# Substitutions in an antibody Fv modelled against a BrnT family toxin

Target, a bacterial BrnT family toxin (residues unprefixed): MEFEWDDDKSEACLRQRGFDFAYATQVFFDPGRTVLPDDRMIYGEVRYQVYGTVTGRLFVVVFTQRGGRFRIISARKANQREVKRYGRLQN

Starting Fv (heavy chain H: and light chain L:, each numbered sequentially): VH: QVQLVQSGAEVKKPGASVKVSCKASGYIIKNHIVNWMRQAPGQGLEWMGWILPAINQTTYADKFQGRVTFTLDTSISTAYMELSRLRSDDTAVYYCARYSREGLNSYRVYWGQGTLVTVSS VL: DVVMTQSPLSLPVTLGQPASISCRSSQSLQLSSGNSYLHWYLQKPGQSPQLLIYLASNRASGVPDRFSGSGSGTDFTLKISRVEAEDVGVYYCMQIFNSPYTFGQGTKLEIK

In silico complex, binder last:
Amino acid sequence: MEFEWDDDKSEACLRQRGFDFAYATQVFFDPGRTVLPDDRMIYGEVRYQVYGTVTGRLFVVVFTQRGGRFRIISARKANQREVKRYGRLQN
Amino acid sequence: QVQLVQSGAEVKKPGASVKVSCKASGYIIKNHIVNWMRQAPGQGLEWMGWILPAINQTTYADKFQGRVTFTLDTSISTAYMELSRLRSDDTAVYYCARYSREGLNSYRVYWGQGTLVTVSS
Amino acid sequence: DVVMTQSPLSLPVTLGQPASISCRSSQSLQLSSGNSYLHWYLQKPGQSPQLLIYLASNRASGVPDRFSGSGSGTDFTLKISRVEAEDVGVYYCMQIFNSPYTFGQGTKLEIK
């Protein structure tokens, strides 16, 4: 898998949330990850959410697929509602 | 309970195709990656690829590219692996498998029971 | 492709004694300074494989604590502190870092 992103957004994520997009790409290596469509459509581009763990913590990464690459749009730690939703999706 | 139940054994001639089914119960199949593996008699395990149904994305191991297709029928909760232009060295037990989280700190892998495909002339 | 090399390929062990299996990859399985993307499986006779260890060192659900994994990067070890009769089977390491995902050749553990 190859990844790309806006460097300014990745740096902002690092400052605001304590990790950058490079760190968040580990979610794509979680074999138990779940991918869902993101209902917030952008013109000419379909977005997806991936739920997966990094070091025992659940993350949510928003991405698009471009020319054989995954473009990371945003990344964050999952909130409590999302942790519960993710647990239900495993059943 | 999560279960993966595969179709029965098949005998094929070289040049034919085979389609192995993997029926899921106890979860929503389209939300999860399905892996396909095979194991030739007396040999080790070989990964064939996976399908991520939610985004209709497949990844095939290079040696199978062009000969294998993974599909899903969500109406009957069934994943399929089709292998074409069969050769005698395709004789193997074929497995589907799904990774599942057991909370955030552990998980397990559910495997189908395996499907023996024998390719002989 | 990432080549996974297991040692030994045959491992006769006396009941109650420790066992150790080595797995080496042809490339690092570690992202930056993060996890190593290596799993250990056991295939008992006549059964589908079952996951023992994920991400080099984490026991899968329901796996006894006599199993442990260690290592990072290219060199990995599976240890069984006290071998029991139910531990008989073939052990595989598997890398999930680069496509195609690949397995080691297997280590057959037997009670002698």
């Amino acid at each position: 898998m190859e990844f790309e992103w806006d460097d300014d957004k990745s740096e902002a994520c690092l400052r605001q949330r304590g990790f950058d997009f490079a760190y968040a790409t580990q979610v794509f290596f979680d074999p138990g990850r779940t991918v869902l469509p993101d209902d917030r459509m952008i013109y000419g581009e379909v977005r997806y959410q991936v739920y997966g763990t990094v070091t025992g913590r659940l993350f949510v990464v928003v991405f698009t697929q471009r020319g054989g690459r995954f473009r990371i749009i945003s990344a964050r730690k999952a909130n409590q509602r999302e942790v519960k939703r993710y647990g239900r999706l495993q059943n | 309970q999560v279960q993966l139940v595969q179709s029965g054994a098949e005998v094929k001639k070289p040049g034919a195709s085979v389609k192995v089914s993997c029926k899921a119960s106890g979860y929503i199949i389209k939300n999860h990656i399905v892996n396909w593996m095979r194991q030739a008699p007396g040999q080790g395990l070989e990964w064939m690829g996976w399908i991520l149904p939610a985004i209709n994305q497949t990844t095939y191991a290079d040696k199978f590219q062009g000969r294998v297709t993974f599909t899903l029928d969500t109406s009957i909760s069934t994943a399929y692996m089709e292998l074409s232009r069969l050769r005698s060295d395709d004789t193997a037990v074929y497995y589907c498998a799904r990774y599942s989280r057991e909370g955030l700190n552990s998980y397990r892998v559910y495997w189908g029971q395996g499907t023996l495909v024998t390719v002989s002339s | 492709d990432v080549v996974m090399t297991q040692s030994p390929l045959s491992l006769p062990v006396t009941l109650g004694q420790p066992a150790s299996i080595s797995c080496r990859s042809s490339q690092s399985l570690q992202l930056s300074s993060g996890n190593s993307y290596l799993h250990w499986y056991l295939q008992k006779p006549g059964q589908s494989p079952q996951l023992l260890i994920y991400l080099a060192s984490n026991r899968a659900s329901g796996v006894p604590d006599r199993f442990s994994g260690s290592g990072s990067g290219t060199d990995f070890t599976l240890k069984i502190s006290r071998v029991e009769a139910e531990d008989v089977g073939v052990y595989y390491c598997m890398q999930i870092f680069n496509s195609p995902y690949t397995f080691g050749q297997g280590t057959k553990l037997e009670i002698k």

All structures and binding outcomes reported here were computed, and none was measured.

## 1. H:p.Ala54Phe/L:p.Asn35Ser/L:p.Phe97Met

In the starting design, the first parent, H:Ala54 grazed target Val35, L:Asn35 lay beside Gln26 and Thr55, and L:Phe97 brushed Phe29. The variant was computed to be unfavorable and was dropped. It could not be placed reliably, so contacts offered no explanation.

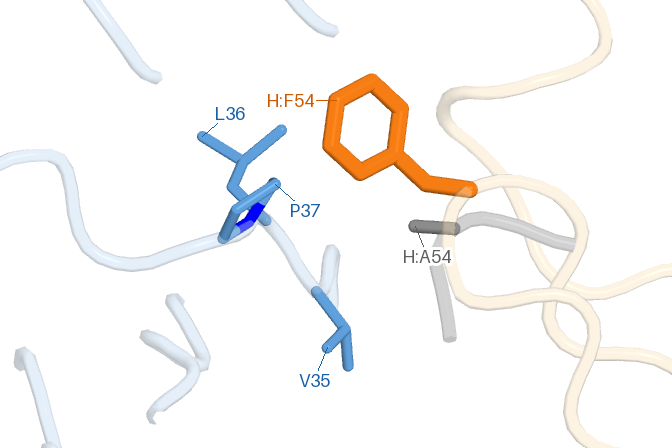
H:p.Ala54Phe beside Val35, Leu36 and Pro37, with the old side chain gray, the new one orange and target residues blue. Only one of the repeated predictions is pictured each time, with dashes for its possible hydrogen bonds; the discussion ignores those that don't recur across predictions.

## 2. H:p.Asn31Asp/H:p.Leu52Phe/L:p.Leu31Trp

H:Asn31 rested against target Leu36, H:Leu52 against Val35, and L:Leu31 against Gln26 and Phe29. The substitutions were predicted to diminish binding, and the parent stayed. No dependable complex emerged; the larger aromatic rings may have crowded sites suited to leucine.

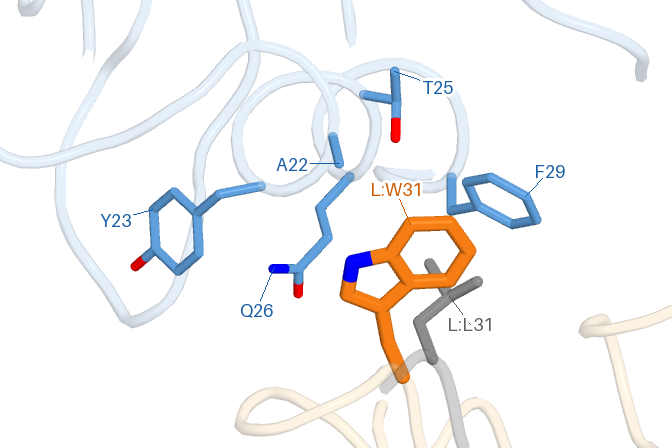
L:p.Leu31Trp with target Ala22, Tyr23, Thr25, Gln26 and Phe29.

## 3. H:p.Asn31Phe/H:p.Ile33Glu/H:p.Arg101Lys

In CDR-H1, H:Asn31 touched target Leu36 and H:Ile33 touched Arg33. In CDR-H3, H:Arg101 formed a salt bridge with Asp30 and engaged Thr53, Tyr86 and Gln90. This variant was predicted to be highly advantageous and became the parent.

H:Phe31 lay against Leu36 and Leu89 and made a backbone hydrogen bond with Val35, while H:Glu33 formed a salt bridge with Arg33. H:Lys101 kept arginine's contacts except the salt bridge. Nonpolar burial and charge pairing plausibly helped, although this variant could not separate their effects.

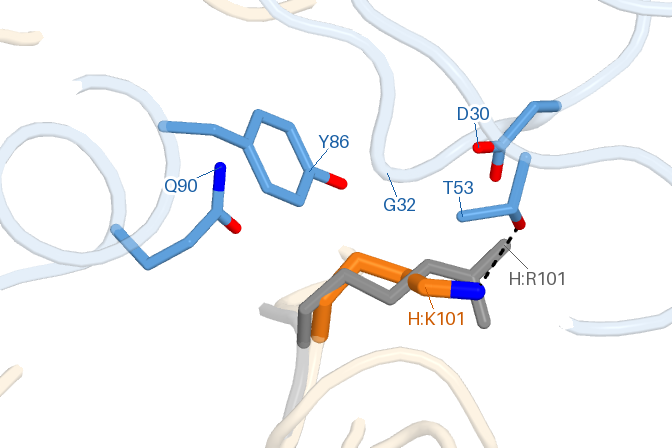
H:p.Arg101Lys with target Asp30, Gly32, Thr53, Tyr86 and Gln90.

## 4. H:p.Phe31Gly/L:p.Ser33Gly

H:Phe31 covered target Leu36 and Leu89, and L:Ser33 hydrogen-bonded to Gln26. The pair was predicted to be tolerated, with little change, and was not adopted. Those contacts vanished, but H:Gly31 kept the backbone bond to Val35, suggesting that the ring was dispensable.

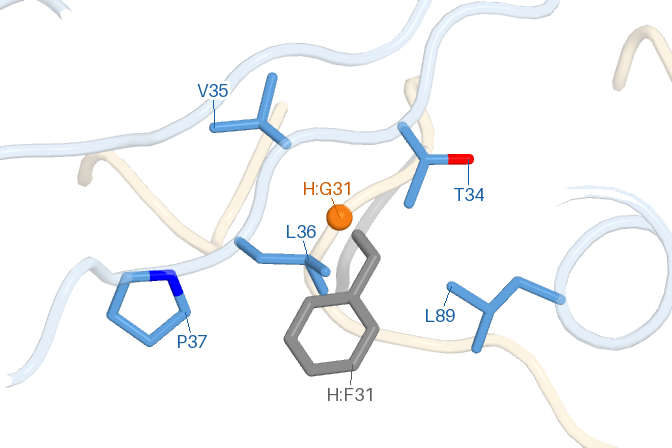
H:p.Phe31Gly with target Thr34, Val35, Leu36, Pro37 and Leu89.

## 5. H:p.Tyr99Asp/H:p.Lys101Val/L:p.Ser33Asp

H:Tyr99 sat against target Pro31, H:Lys101 engaged Thr53, Tyr86 and Gln90, and L:Ser33 bonded to Gln26. By the model, the variant was far less likely to bind, and it was discarded. Its placement was uncertain, but adding acids and removing a positive charge may have suited the surface around Asp30 poorly.

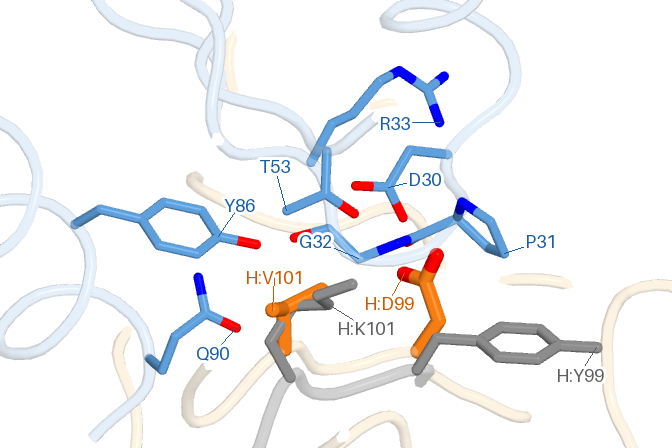
H:p.Lys101Val/H:p.Tyr99Asp laid onto the parent's pose, with target Asp30 to Arg33, Thr53, Tyr86 and Gln90.

## 6. H:p.His32Gln

H:His32 both packed against and hydrogen-bonded to target Thr34. Glutamine was predicted to be damaging, so histidine remained. H:Gln32 bonded to Thr34 and the Leu89 backbone, but the packing disappeared, as did a bond from H:Arg98 to Gln90. The flat ring probably fitted better than a flexible amide.

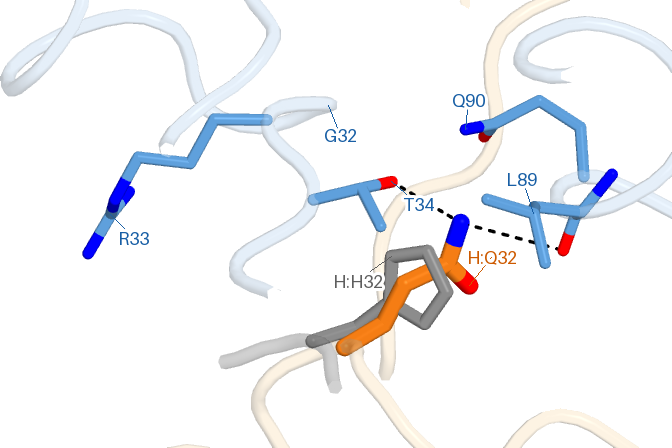
H:p.His32Gln with target Gly32, Arg33, Thr34, Leu89 and Gln90.

## 7. H:p.Val34Leu

H:Val34 in CDR-H1 had no persistent target contact. Leucine was predicted to boost binding and was carried forward. It also stayed off the target, although H:Val2 now reached Asn91. The effect was presumably indirect, perhaps through packing beneath the loop.

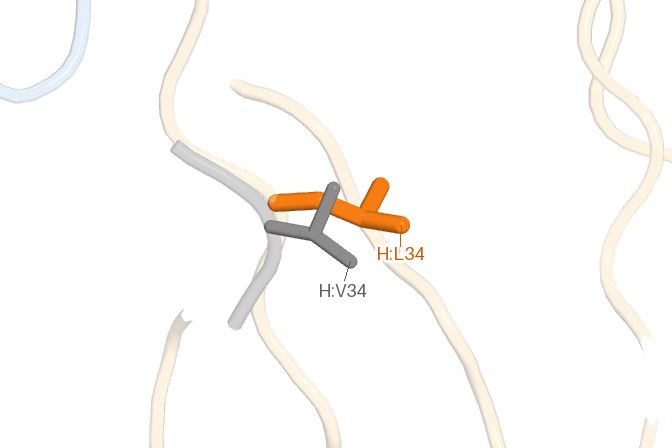
H:p.Val34Leu, with no target residue near enough to draw.

## 8. H:p.Leu52Ala

H:Leu52 in CDR-H2 leaned on target Val35. Truncation was computed to be strongly unfavorable and was rejected. Alanine fell short of the target, H:Phe31 lost packing against Val35, and H:His32 lost its bond to Thr34. Leucine's nonpolar bulk thus seemed to support the neighboring loop's contacts too.

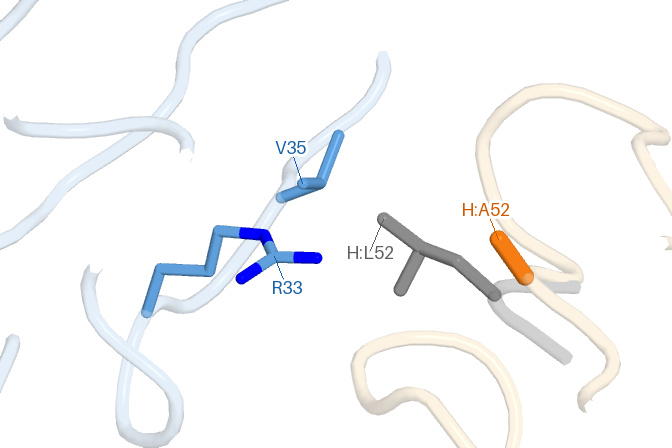
H:p.Leu52Ala with target Arg33 and Val35.

## 9. H:p.Arg98His/H:p.Leu104Gln/L:p.Phe97Met

H:Arg98 hydrogen-bonded to target Gln90, H:Leu104 nestled among Thr53, Leu58, Val83 and Tyr86, and L:Phe97 skimmed Phe29. Predicted binding diminished, leaving the parent in place.

H:His98 lost the bonds, H:Gln104 shifted to Arg88, Leu89 and Gln90, and L:Met97 remained marginal. Histidine was likely too short, and glutamine too polar for the largely hydrophobic patch.

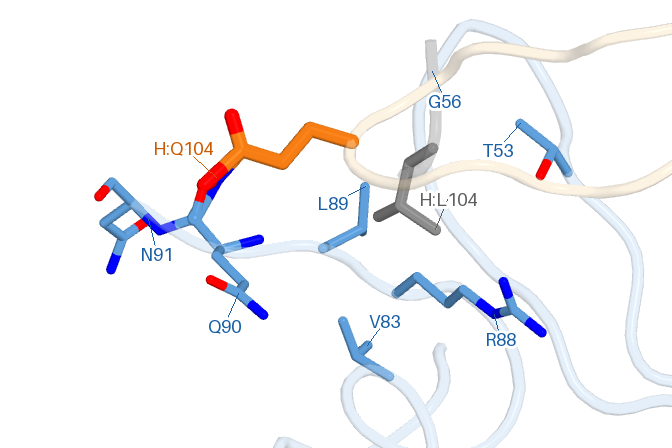
H:p.Leu104Gln with target Thr53, Gly56, Val83 and Arg88 to Asn91.

## 10. H:p.Glu33Ile

H:Glu33 paired with target Arg33 and touched Pro31. Restoring isoleucine was predicted to be damaging, and glutamate was retained. H:Ile33 still met Arg33 but could not balance its charge, implying that the salt bridge contributed to the gain in variant 3.

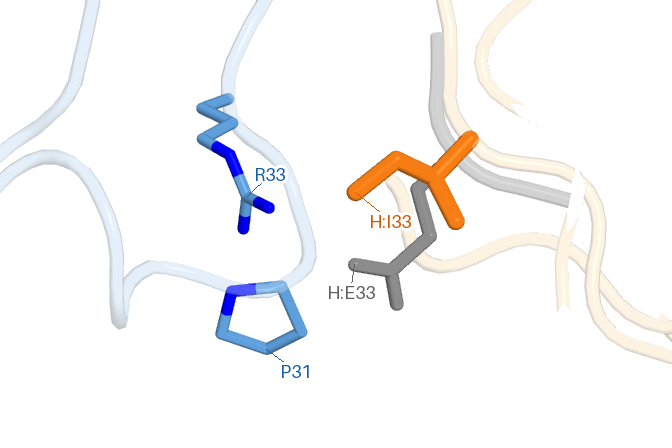
H:p.Glu33Ile with target Pro31 and Arg33.

## 11. H:p.Pro53Gly/L:p.Asn35Gln

H:Pro53 made no lasting contact, and L:Asn35 only grazed target Gln26 and Thr55. Computed to be favorable, this variant became the parent. L:Gln35 packed against Thr55 and hydrogen-bonded to its backbone, probably through its longer reach. H:Gly53 stayed clear of the target but may have relaxed CDR-H2.

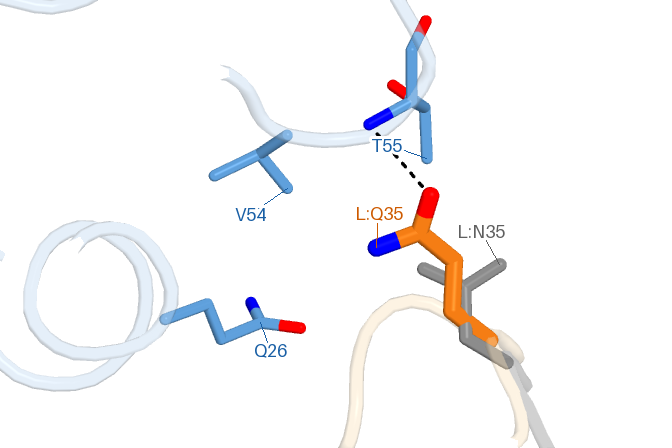
L:p.Asn35Gln with target Gln26, Val54 and Thr55.

## 12. H:p.Trp50Val/H:p.Tyr107Arg

H:Trp50 brushed target Arg33, and H:Tyr107 hydrogen-bonded to Asp30. The pair was predicted to diminish binding sharply and was set aside. H:Val50 made no stable contact, and H:Arg107, despite its charge, bonded to Thr53 instead of Asp30. Either aromatic ring may have helped shape the binding surface.

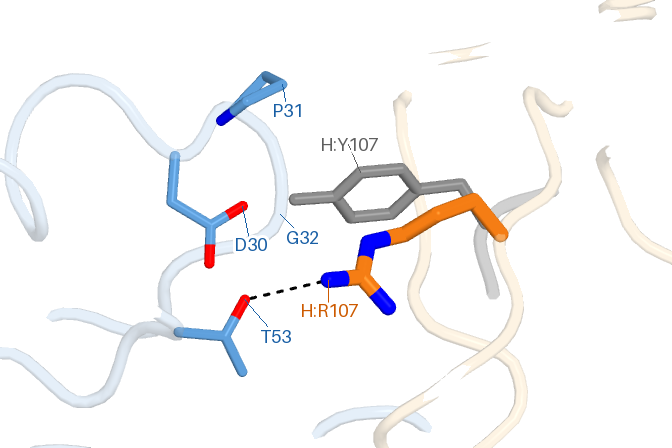
H:p.Tyr107Arg with target Asp30, Pro31, Gly32 and Thr53.

## 13. H:p.Trp50Lys/H:p.Ile55Asn/L:p.Tyr37Phe

H:Trp50 bordered target Arg33, H:Ile55 lay among Tyr48, Phe63 and Phe70, and L:Tyr37 met Phe29. The parent was kept, as the variant was predicted to be severely damaging.

H:Lys50 brought positive charge close to Arg33. H:Asn55 gained a bond to Gln65 but left Phe63 and Phe70, while L:Phe37 still met Phe29. Repulsion and lost hydrophobic contact were both plausible causes.

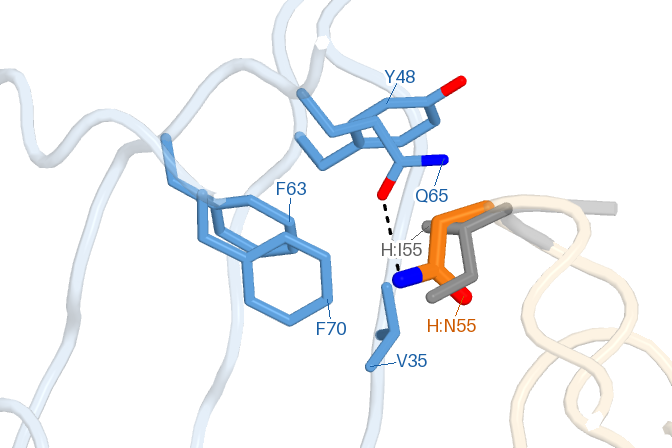
H:p.Ile55Asn with target Val35, Tyr48, Phe63, Gln65 and Phe70.

## 14. H:p.Gln57Met/L:p.Ala60Val/L:p.Pro100Arg

H:Gln57 scarcely reached target Phe70, while L:Ala60 and L:Pro100 had no regular contact. The variant was more likely to bind, by the model, and replaced the parent.

H:Met57 settled against Phe70, H:Trp50 gained contact with Met1, and H:Ser100 added a bond to Gln90. Methionine probably suited the aromatic surface better than an amide, although the light-chain substitutions, still off the target, could have contributed indirectly.

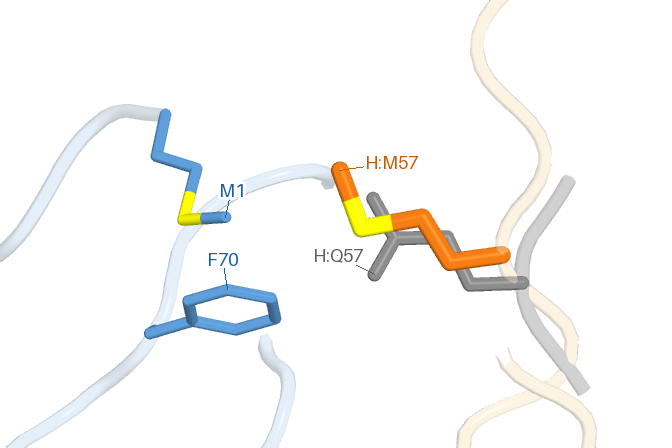
H:p.Gln57Met with target Met1 and Phe70.

## 15. H:p.Arg98Tyr/H:p.Ser100Met/H:p.Leu104Lys

H:Arg98 and H:Ser100 hydrogen-bonded to target Gln90, and H:Leu104 covered Leu58, Val83 and Tyr86. The combination was computed to be unfavorable and was not kept. H:Tyr98 and H:Met100 disengaged, and H:Lys104 merely brushed Gly56. As in variant 9, the cost could have come from lost hydrogen bonds, lost nonpolar packing or both.

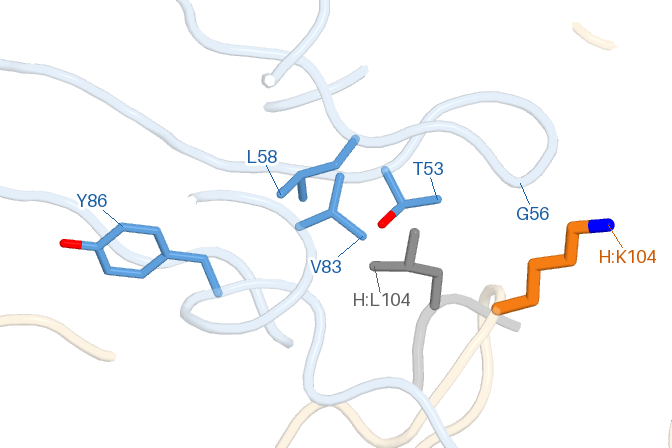
H:p.Leu104Lys with target Thr53, Gly56, Leu58, Val83 and Tyr86.

## Final design and target preferences

Variant 14, which also carried the substitutions of variants 3, 7 and 11, was best overall and, by the model, far more likely to bind than the starting design.

Final Fv: VH: QVQLVQSGAEVKKPGASVKVSCKASGYIIKFHELNWMRQAPGQGLEWMGWILGAINMTTYADKFQGRVTFTLDTSISTAYMELSRLRSDDTAVYYCARYSKEGLNSYRVYWGQGTLVTVSS VL: DVVMTQSPLSLPVTLGQPASISCRSSQSLQLSSGQSYLHWYLQKPGQSPQLLIYLASNRVSGVPDRFSGSGSGTDFTLKISRVEAEDVGVYYCMQIFNSRYTFGQGTKLEIK

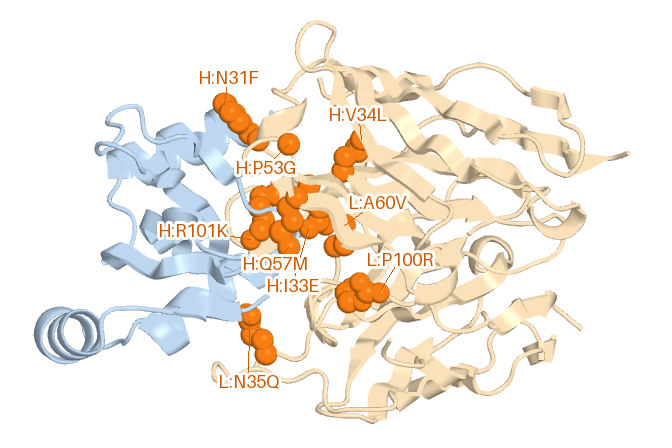
The final complex, with the target pale blue, the binder pale orange and side chains differing from the start as orange spheres.

The predictions favored nonpolar side chains on the target's hydrophobic patches: H:Leu52 on Val35, H:Ile55 and H:Met57 around Phe70, and H:Leu104 among Leu58, Val83 and Tyr86. Preferred polar partners were acidic H:Glu33 for Arg33, H:His32 for Thr34, H:Arg98 and H:Ser100 for Gln90, and L:Gln35 for Thr55. Around Asp30 and Pro31, the final model held aromatic H:Tyr99 and H:Tyr107 and basic H:Lys101, now salt-bridged to Asp30. Away from the target, H:Leu34 was preferred to valine.

Only heavy-chain positions 32, 33, 34 and 52 were tested alone, so the other preferences were less certain. The predictions argued against truncating H:Leu52, removing the charge of H:Glu33, replacing H:His32 or H:Trp50, or putting polar side chains in place of H:Ile55 and H:Leu104.